Biochemist: The target is the transcriptional regulator MraZ from Micropruina, possibly just one domain of it: MFLGTHTPKLDDKGRFFLPAKFREELNGGLVITRQPERCLGIFTPVAYQAAADRMMSASSGLAKVRSQQRMFASGAESSAPDGQGRISVPEHLRRYAGLQREVVVIGALDHIEVWDAEAWATYAAAQEEAFAELDDEEYGAG

The starting design is a 79-residue minibinder: SAAERAELRELAEELALFARALGGEDDPEYAALIRETARARTREGLRRQMRRFMRRLKGTPDSPSYQRFFARVILPRLQ

Here is the predicted structure of the unmutated complex.
């Protein structure tokens, strides 16, 4: 179970320090893969298998569903944190997510998400607007 | 309808699970949110609880987690 937000820096070799609170669950191994929002997901092997199983179970044979399954599996890489607690992000995944030096690492319950910091800021602003559309009562105006 | 009530109950359960993951049993405010969320039976009631979570979490390290949870779990099923 992953919660919390951290803003580590990506080094020149594409590594970042995993937040301490996430290391214990990932020391047994991890899977890094693409997410549709142009961010990356980091899963335990068990959580990755569970997510993959949910995709297979929801499959109706539609081309869109099969394309999403290929994206989730294609380019996925198994790894583990190194002895200093760093995760190495493969170059093709860094390019997919547009990762620069500053990244945002977000606990998303059953996985971790890694975002370029600027992309996250844009996404978060858009999400606040979408949330406001669901309700006549604005935050703070009550 | 019975189908709408069942869907709202499932959404309320998901939000309550999220609140428990935040360590809600150690914080009386989260404990109250969990209880009231489990009792939501209308879209309006559930939106009220979602707003309370947003306000509680704003400016905290857990706000991004809530935003991602809302987008992935709640929003698709609320529309």

How does it sit?

Structural biologist: Binder helix 4 supplies most contacts, with Pro64, Gln67 and Arg68 around target Trp120. Helix 3 lies along the target helix carrying Phe131 and Leu134, while helix 1 touches target Met1, Leu3 and Leu109. All structures and outcomes here are predictions, untested by experiment.

Biochemist: Binder Pro64 rests against target Thr5, Ile106 and Trp120. Does P64V weaken the interaction?

Structural biologist: Yes, the predicted interaction weakens, and the binder has no reliable placement. Proline's compact, rigid ring may suit this spot early in helix 4.

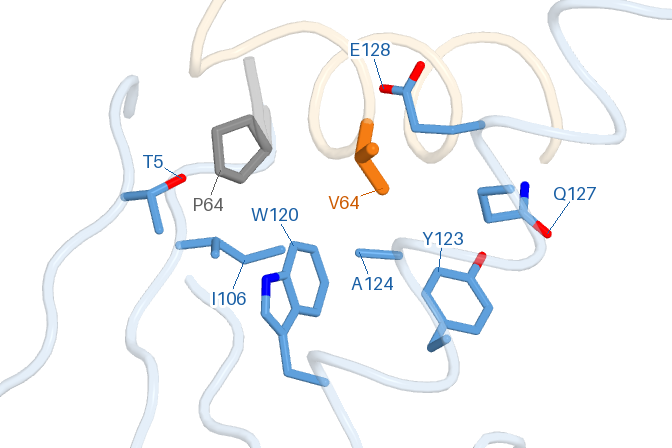
P64V near target Thr5, Ile106 and Trp120, with the old side chain gray, the new one orange and target residues blue. Throughout, dashed lines are the polar contacts of just the one model drawn; only those that persist from model to model count as bonds in the text.

Biochemist: Binder Ser65 hydrogen-bonds to the backbone of target Gly107. How does S65N fare against the template, our best design so far?

Structural biologist: It is predicted to fare worse, with an uncertain pose. Asparagine may reach too far to replace a short hydroxyl against the backbone.

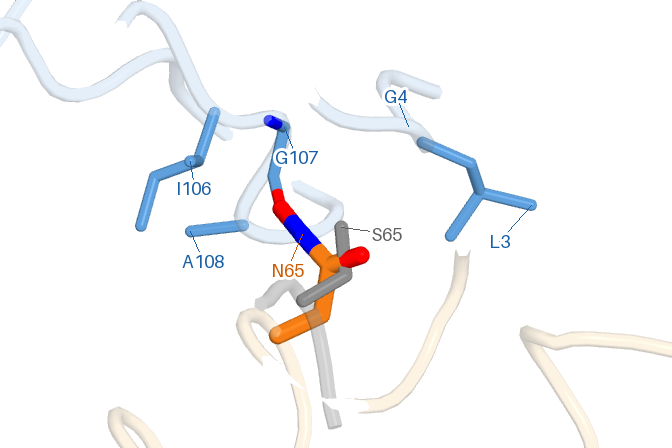
S65N beside target Ile106, Gly107 and Ala108.

Biochemist: R55D/P64Y/F69K changes binder Arg55, which has no lasting contact, Pro64 again, and Phe69, which touches target Leu109. Is this a stronger partner?

Structural biologist: No, a weaker one is predicted, with no dependable pose. Tyrosine could crowd the proline's site and lysine is a poor match for leucine, but the effects cannot be separated.

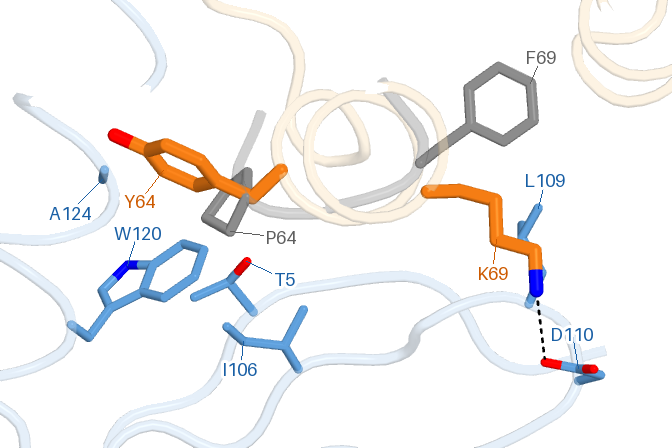
P64Y and F69K with target Thr5, Ile106, Leu109 and Trp120.

Biochemist: Binder Gln67 lies against target Trp120 and Ala124. Is the effect of Q67R on affinity positive, negative or null?

Structural biologist: Negative, in the prediction, and the binding mode is unclear. A long, charged side chain probably suits that nonpolar patch poorly.

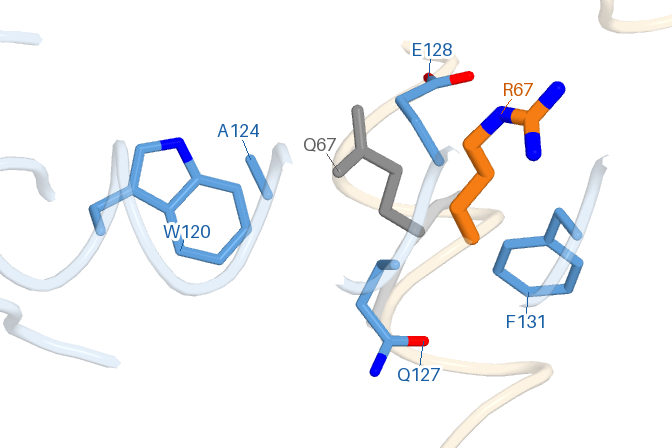
Q67R near target Trp120, Ala124 and Gln127.

Biochemist: Binder Phe18 touches target Leu109, Ser65 bonds to target Gly107, and Ala71 grazes target Tyr123 and Gln127. Is F18L/S65T/A71Y tolerated without loss of affinity?

Structural biologist: No, predicted affinity falls, with no settled pose. Tyrosine may be too bulky at 71, though no single change can be blamed.

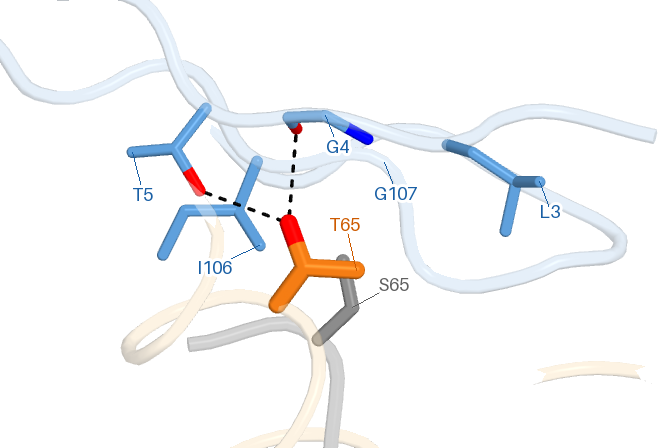
S65T near target Gly4, Ile106 and Gly107.

Biochemist: Binder Leu22 meets target Leu3. Does L22F weaken binding?

Structural biologist: Yes, modelled binding weakens and the placement becomes doubtful. The larger ring may not fit there.

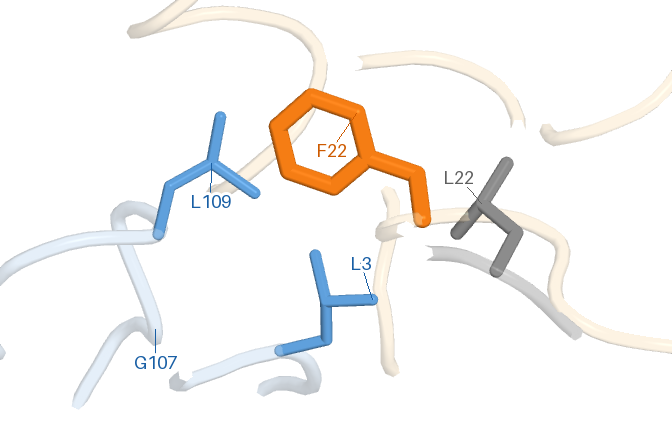
L22F laid onto the earlier design's pose, with target Leu3, Gly107 and Leu109.

Biochemist: Binder Ser63 has no steady contact. How does S63F compare with the template?

Structural biologist: It fares better in the prediction and becomes the template. Phe63 lies against target Glu128, plausibly covering the nonpolar stem of that side chain.

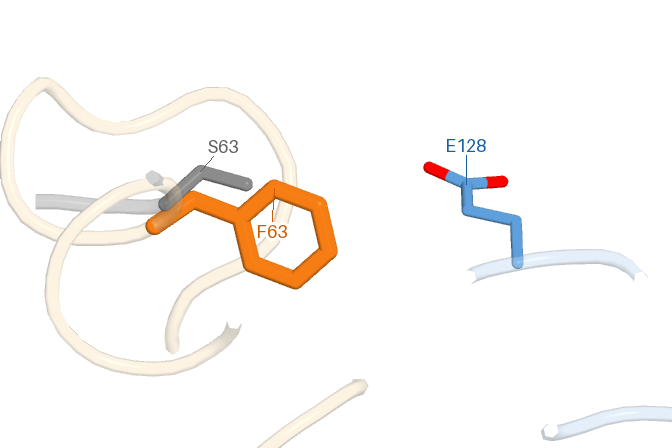
S63F beside target Glu128.

Biochemist: Binder Gln67 now touches target Trp120 and Gln127, with hydrogen bonds to Gln127 and the Ala124 backbone. Does Q67S make a stronger partner?

Structural biologist: No, a far weaker one is expected, without a trustworthy pose. Serine is probably too small to cover this patch.

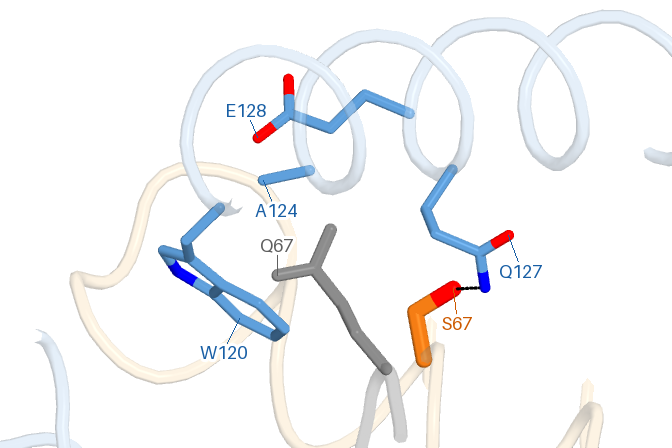
Q67S with target Trp120, Ala124 and Gln127.

Biochemist: Binder Arg68 forms salt bridges with target Glu37 and Glu113, bonds to Tyr123, and lies against Trp115 and Trp120. Binder Arg72 skims those same glutamates, and Phe18 touches target Leu109. What is the effect of F18Y/R68K/R72E?

Structural biologist: Strongly negative for predicted affinity, with no clear pose. Lysine lacks arginine's flat, multiply bonding head, and Glu72 would bring acid toward acid. Either could contribute, as could Tyr18.

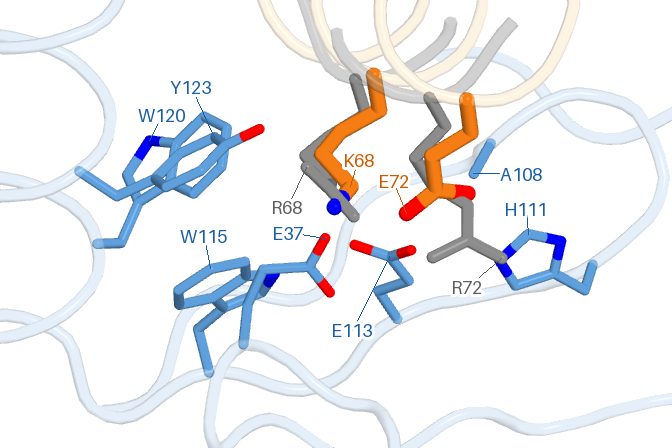
R68K and R72E near target Glu37, Glu113, Trp115 and Trp120.

Biochemist: Binder Met54 rests on target Phe131, Ser65 bonds to target Gly107, and Gln67 covers target Trp120 and Gln127. Is M54R/S65Q/Q67R tolerated?

Structural biologist: No, computed affinity drops sharply and the pose is unresolved. Q67R was already unfavorable alone in the starting design, and the other changes may add misplaced charge and bulk.

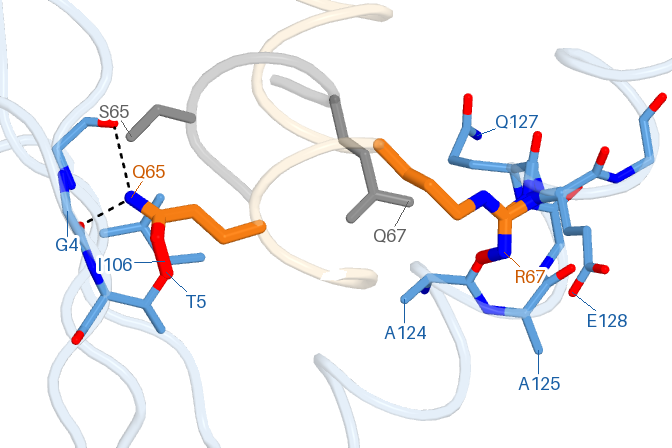
Q67R and S65Q with target Ile106, Gly107, Ala124 and Gln127.

Biochemist: Binder Arg47 now touches target Glu138, Gln67 keeps its packing and hydrogen bonds, and Ala71 grazes target Tyr123 and Gln127. Does R47K/Q67L/A71S weaken the interaction?

Structural biologist: No, the predicted interaction tightens, and this is the new template. Lys47 touches target Leu134 and bonds to its backbone, Leu67 covers target Trp120 and Ala124, and Ser71 hydrogen-bonds to target Tyr123 and Gln127. Binder Met50 gains contact with target Phe131, while binder Leu22 and Phe69 lose their contacts. Leucine may supply the nonpolar packing while serine takes over the polar bonding, but the gain belongs to the set.

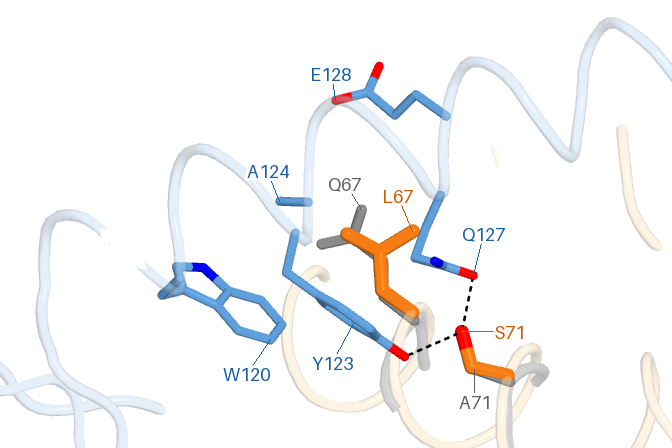
Q67L and A71S with target Trp120, Tyr123, Ala124 and Gln127.

Biochemist: Binder Arg68 still bridges target Glu37 and Glu113 among the aromatic rings. How does R68F fare?

Structural biologist: Far worse, by prediction. Phe68 touches target Ile106, Ala108, Glu113 and Trp120, but both salt bridges and the Tyr123 bond disappear. Binder Ser71 also loses its bond to target Gln127. Packing alone apparently cannot satisfy this acidic pocket.

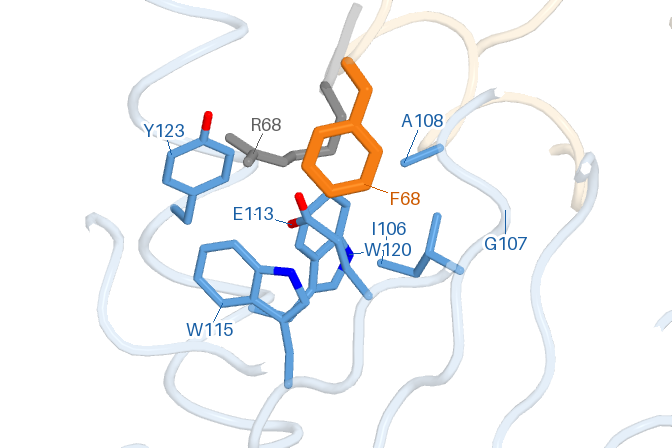
R68F among target Ile106, Ala108, Glu113 and Trp120.

Biochemist: Binder Lys58 pairs with target Glu128, Pro64 sits as before, and Phe70 touches target Phe131 and Leu134. Is K58E/P64A/F70M a stronger partner?

Structural biologist: No, a weaker one in the model. Glu58 puts like charge beside target Glu128, Ala64 loses target Thr5, and Met70 loses target Leu134, as does the hydrogen bond from binder Lys47. Repulsion and thinner packing may both contribute.

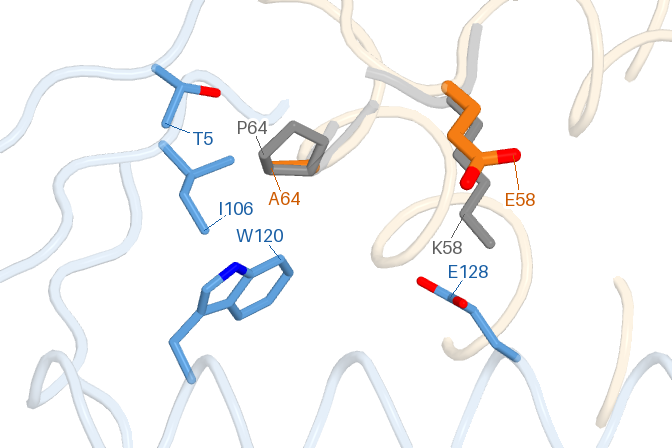
P64A and K58E with target Thr5, Ile106, Trp120 and Glu128.

Biochemist: Binder Glu44 sits near the like-charged target Glu138, Met50 touches target Phe131, and Ser65 bonds to target Gly107. What does E44R/M50I/S65T do to affinity?

Structural biologist: The predicted effect is positive, so this candidate becomes the template. Arg44 only brushes target Glu138, Ile50 and Thr65 keep their predecessors' contacts, and binder Arg72 gains a salt bridge to target Glu113. Relief of repulsion may help, though no change is isolated. S65T also appeared in a losing candidate, so threonine is acceptable in at least this setting.

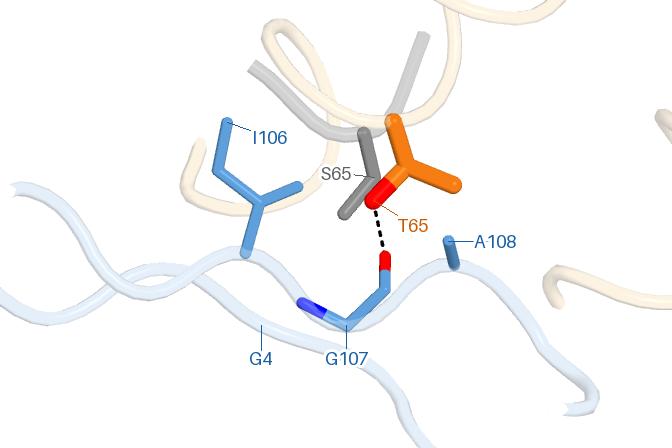
S65T beside target Gly4, Ile106 and Gly107.

Biochemist: With binder Arg72 bridging to target Glu113, is R72Q tolerated?

Structural biologist: No, predicted affinity is lost. Gln72 merely skims target Glu37 and Glu113, suggesting that the positive charge matters here.

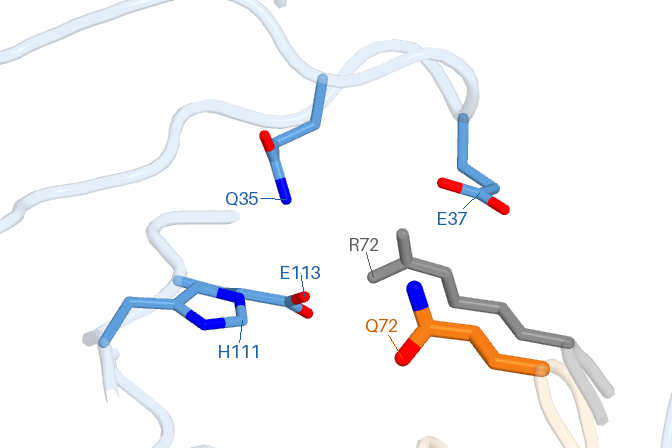
R72Q near target Glu37, His111 and Glu113.

Biochemist: Binder Leu17 and Phe69 currently have no steady contacts, while Lys47 engages target Leu134, Asp135 and Glu137. Does L17F/K47R/F69V weaken binding?

Structural biologist: Yes, modelled binding weakens greatly, and the pose shifts. Phe17 reaches target Met1, and Val69 meets target Ala108 and Leu109. However, Arg47 holds no contact, and binder Ile50 and Arg51 leave target Phe131. Loosening helix 3 probably outweighs the gains, whichever change causes it.

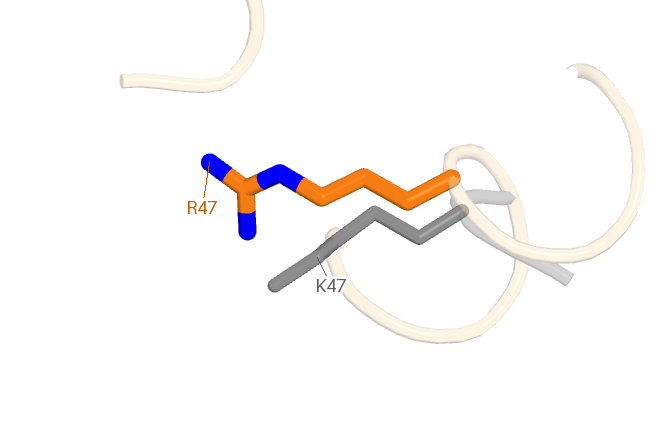
K47R, with the old binder laid onto the new pose and no target residue close enough to draw.

Biochemist: Binder Leu17 has no steady partner, Met54 touches target Phe131, and Asp62 grazes target Leu3 and Gly4. How does L17F/M54F/D62L fare?

Structural biologist: About equally in the prediction, so the template stays. Phe17 meets target Met1, Phe54 spans target Glu128 and Phe131, and Leu62 touches target Leu3, while binder Ala21 loses target Leu109. The contacts do not explain why the extra packing brings no gain.

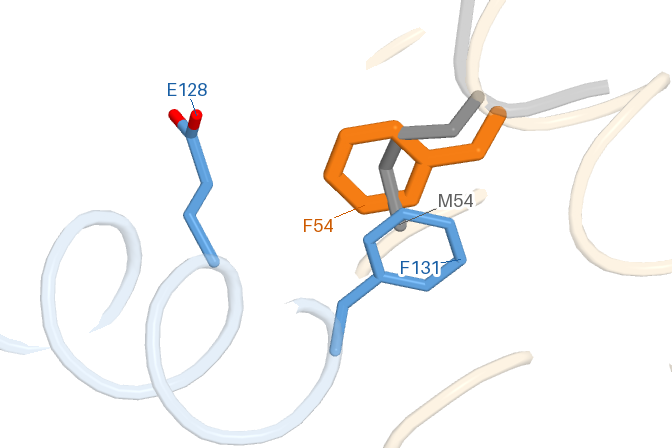
M54F with target Glu128 and Phe131.

Biochemist: Which design is best overall?

Structural biologist: The one carrying E44R/R47K/M50I/S63F/S65T/Q67L/A71S, predicted to bind far better than the start, with a confidently modelled interface: SAAERAELRELAEELALFARALGGEDDPEYAALIRETARARTRRGLKRQIRRFMRRLKGTPDFPTYLRFFSRVILPRLQ

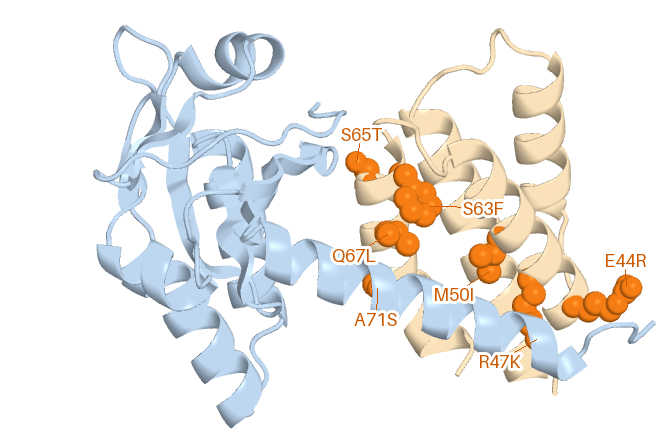
The whole final complex, with the target pale blue, the binder pale orange and side chains that differ from the start as orange spheres.

Biochemist: What does this target want from a binder?

Structural biologist: The predictions favor an interface centered on binder helix 4. Arg68 fills the acidic, aromatic pocket around target Glu37, Glu113 and Trp120, with Arg72 adding a second positive charge. Around them, they favor proline at 64, a small hydroxyl at 65 for the target's Gly107 backbone, and phenylalanine at 63. Leu67 over target Trp120 and Ala124 works in combination with Ser71, which bonds to target Tyr123 and Gln127.

Along the target's last helix, they favor nonpolar side chains at binder positions 50, 54 and 70 against Phe131, and the positive charges of Arg43, Lys47, Arg51 and Lys58 facing its acidic residues.

They disfavor losing the charge at 68 or 72, arginine or serine at 67, amides at 65, phenylalanine at 22, and acids facing the target's glutamates. Extra nonpolar contacts near the target's N-terminus bring no predicted gain in the combinations tried.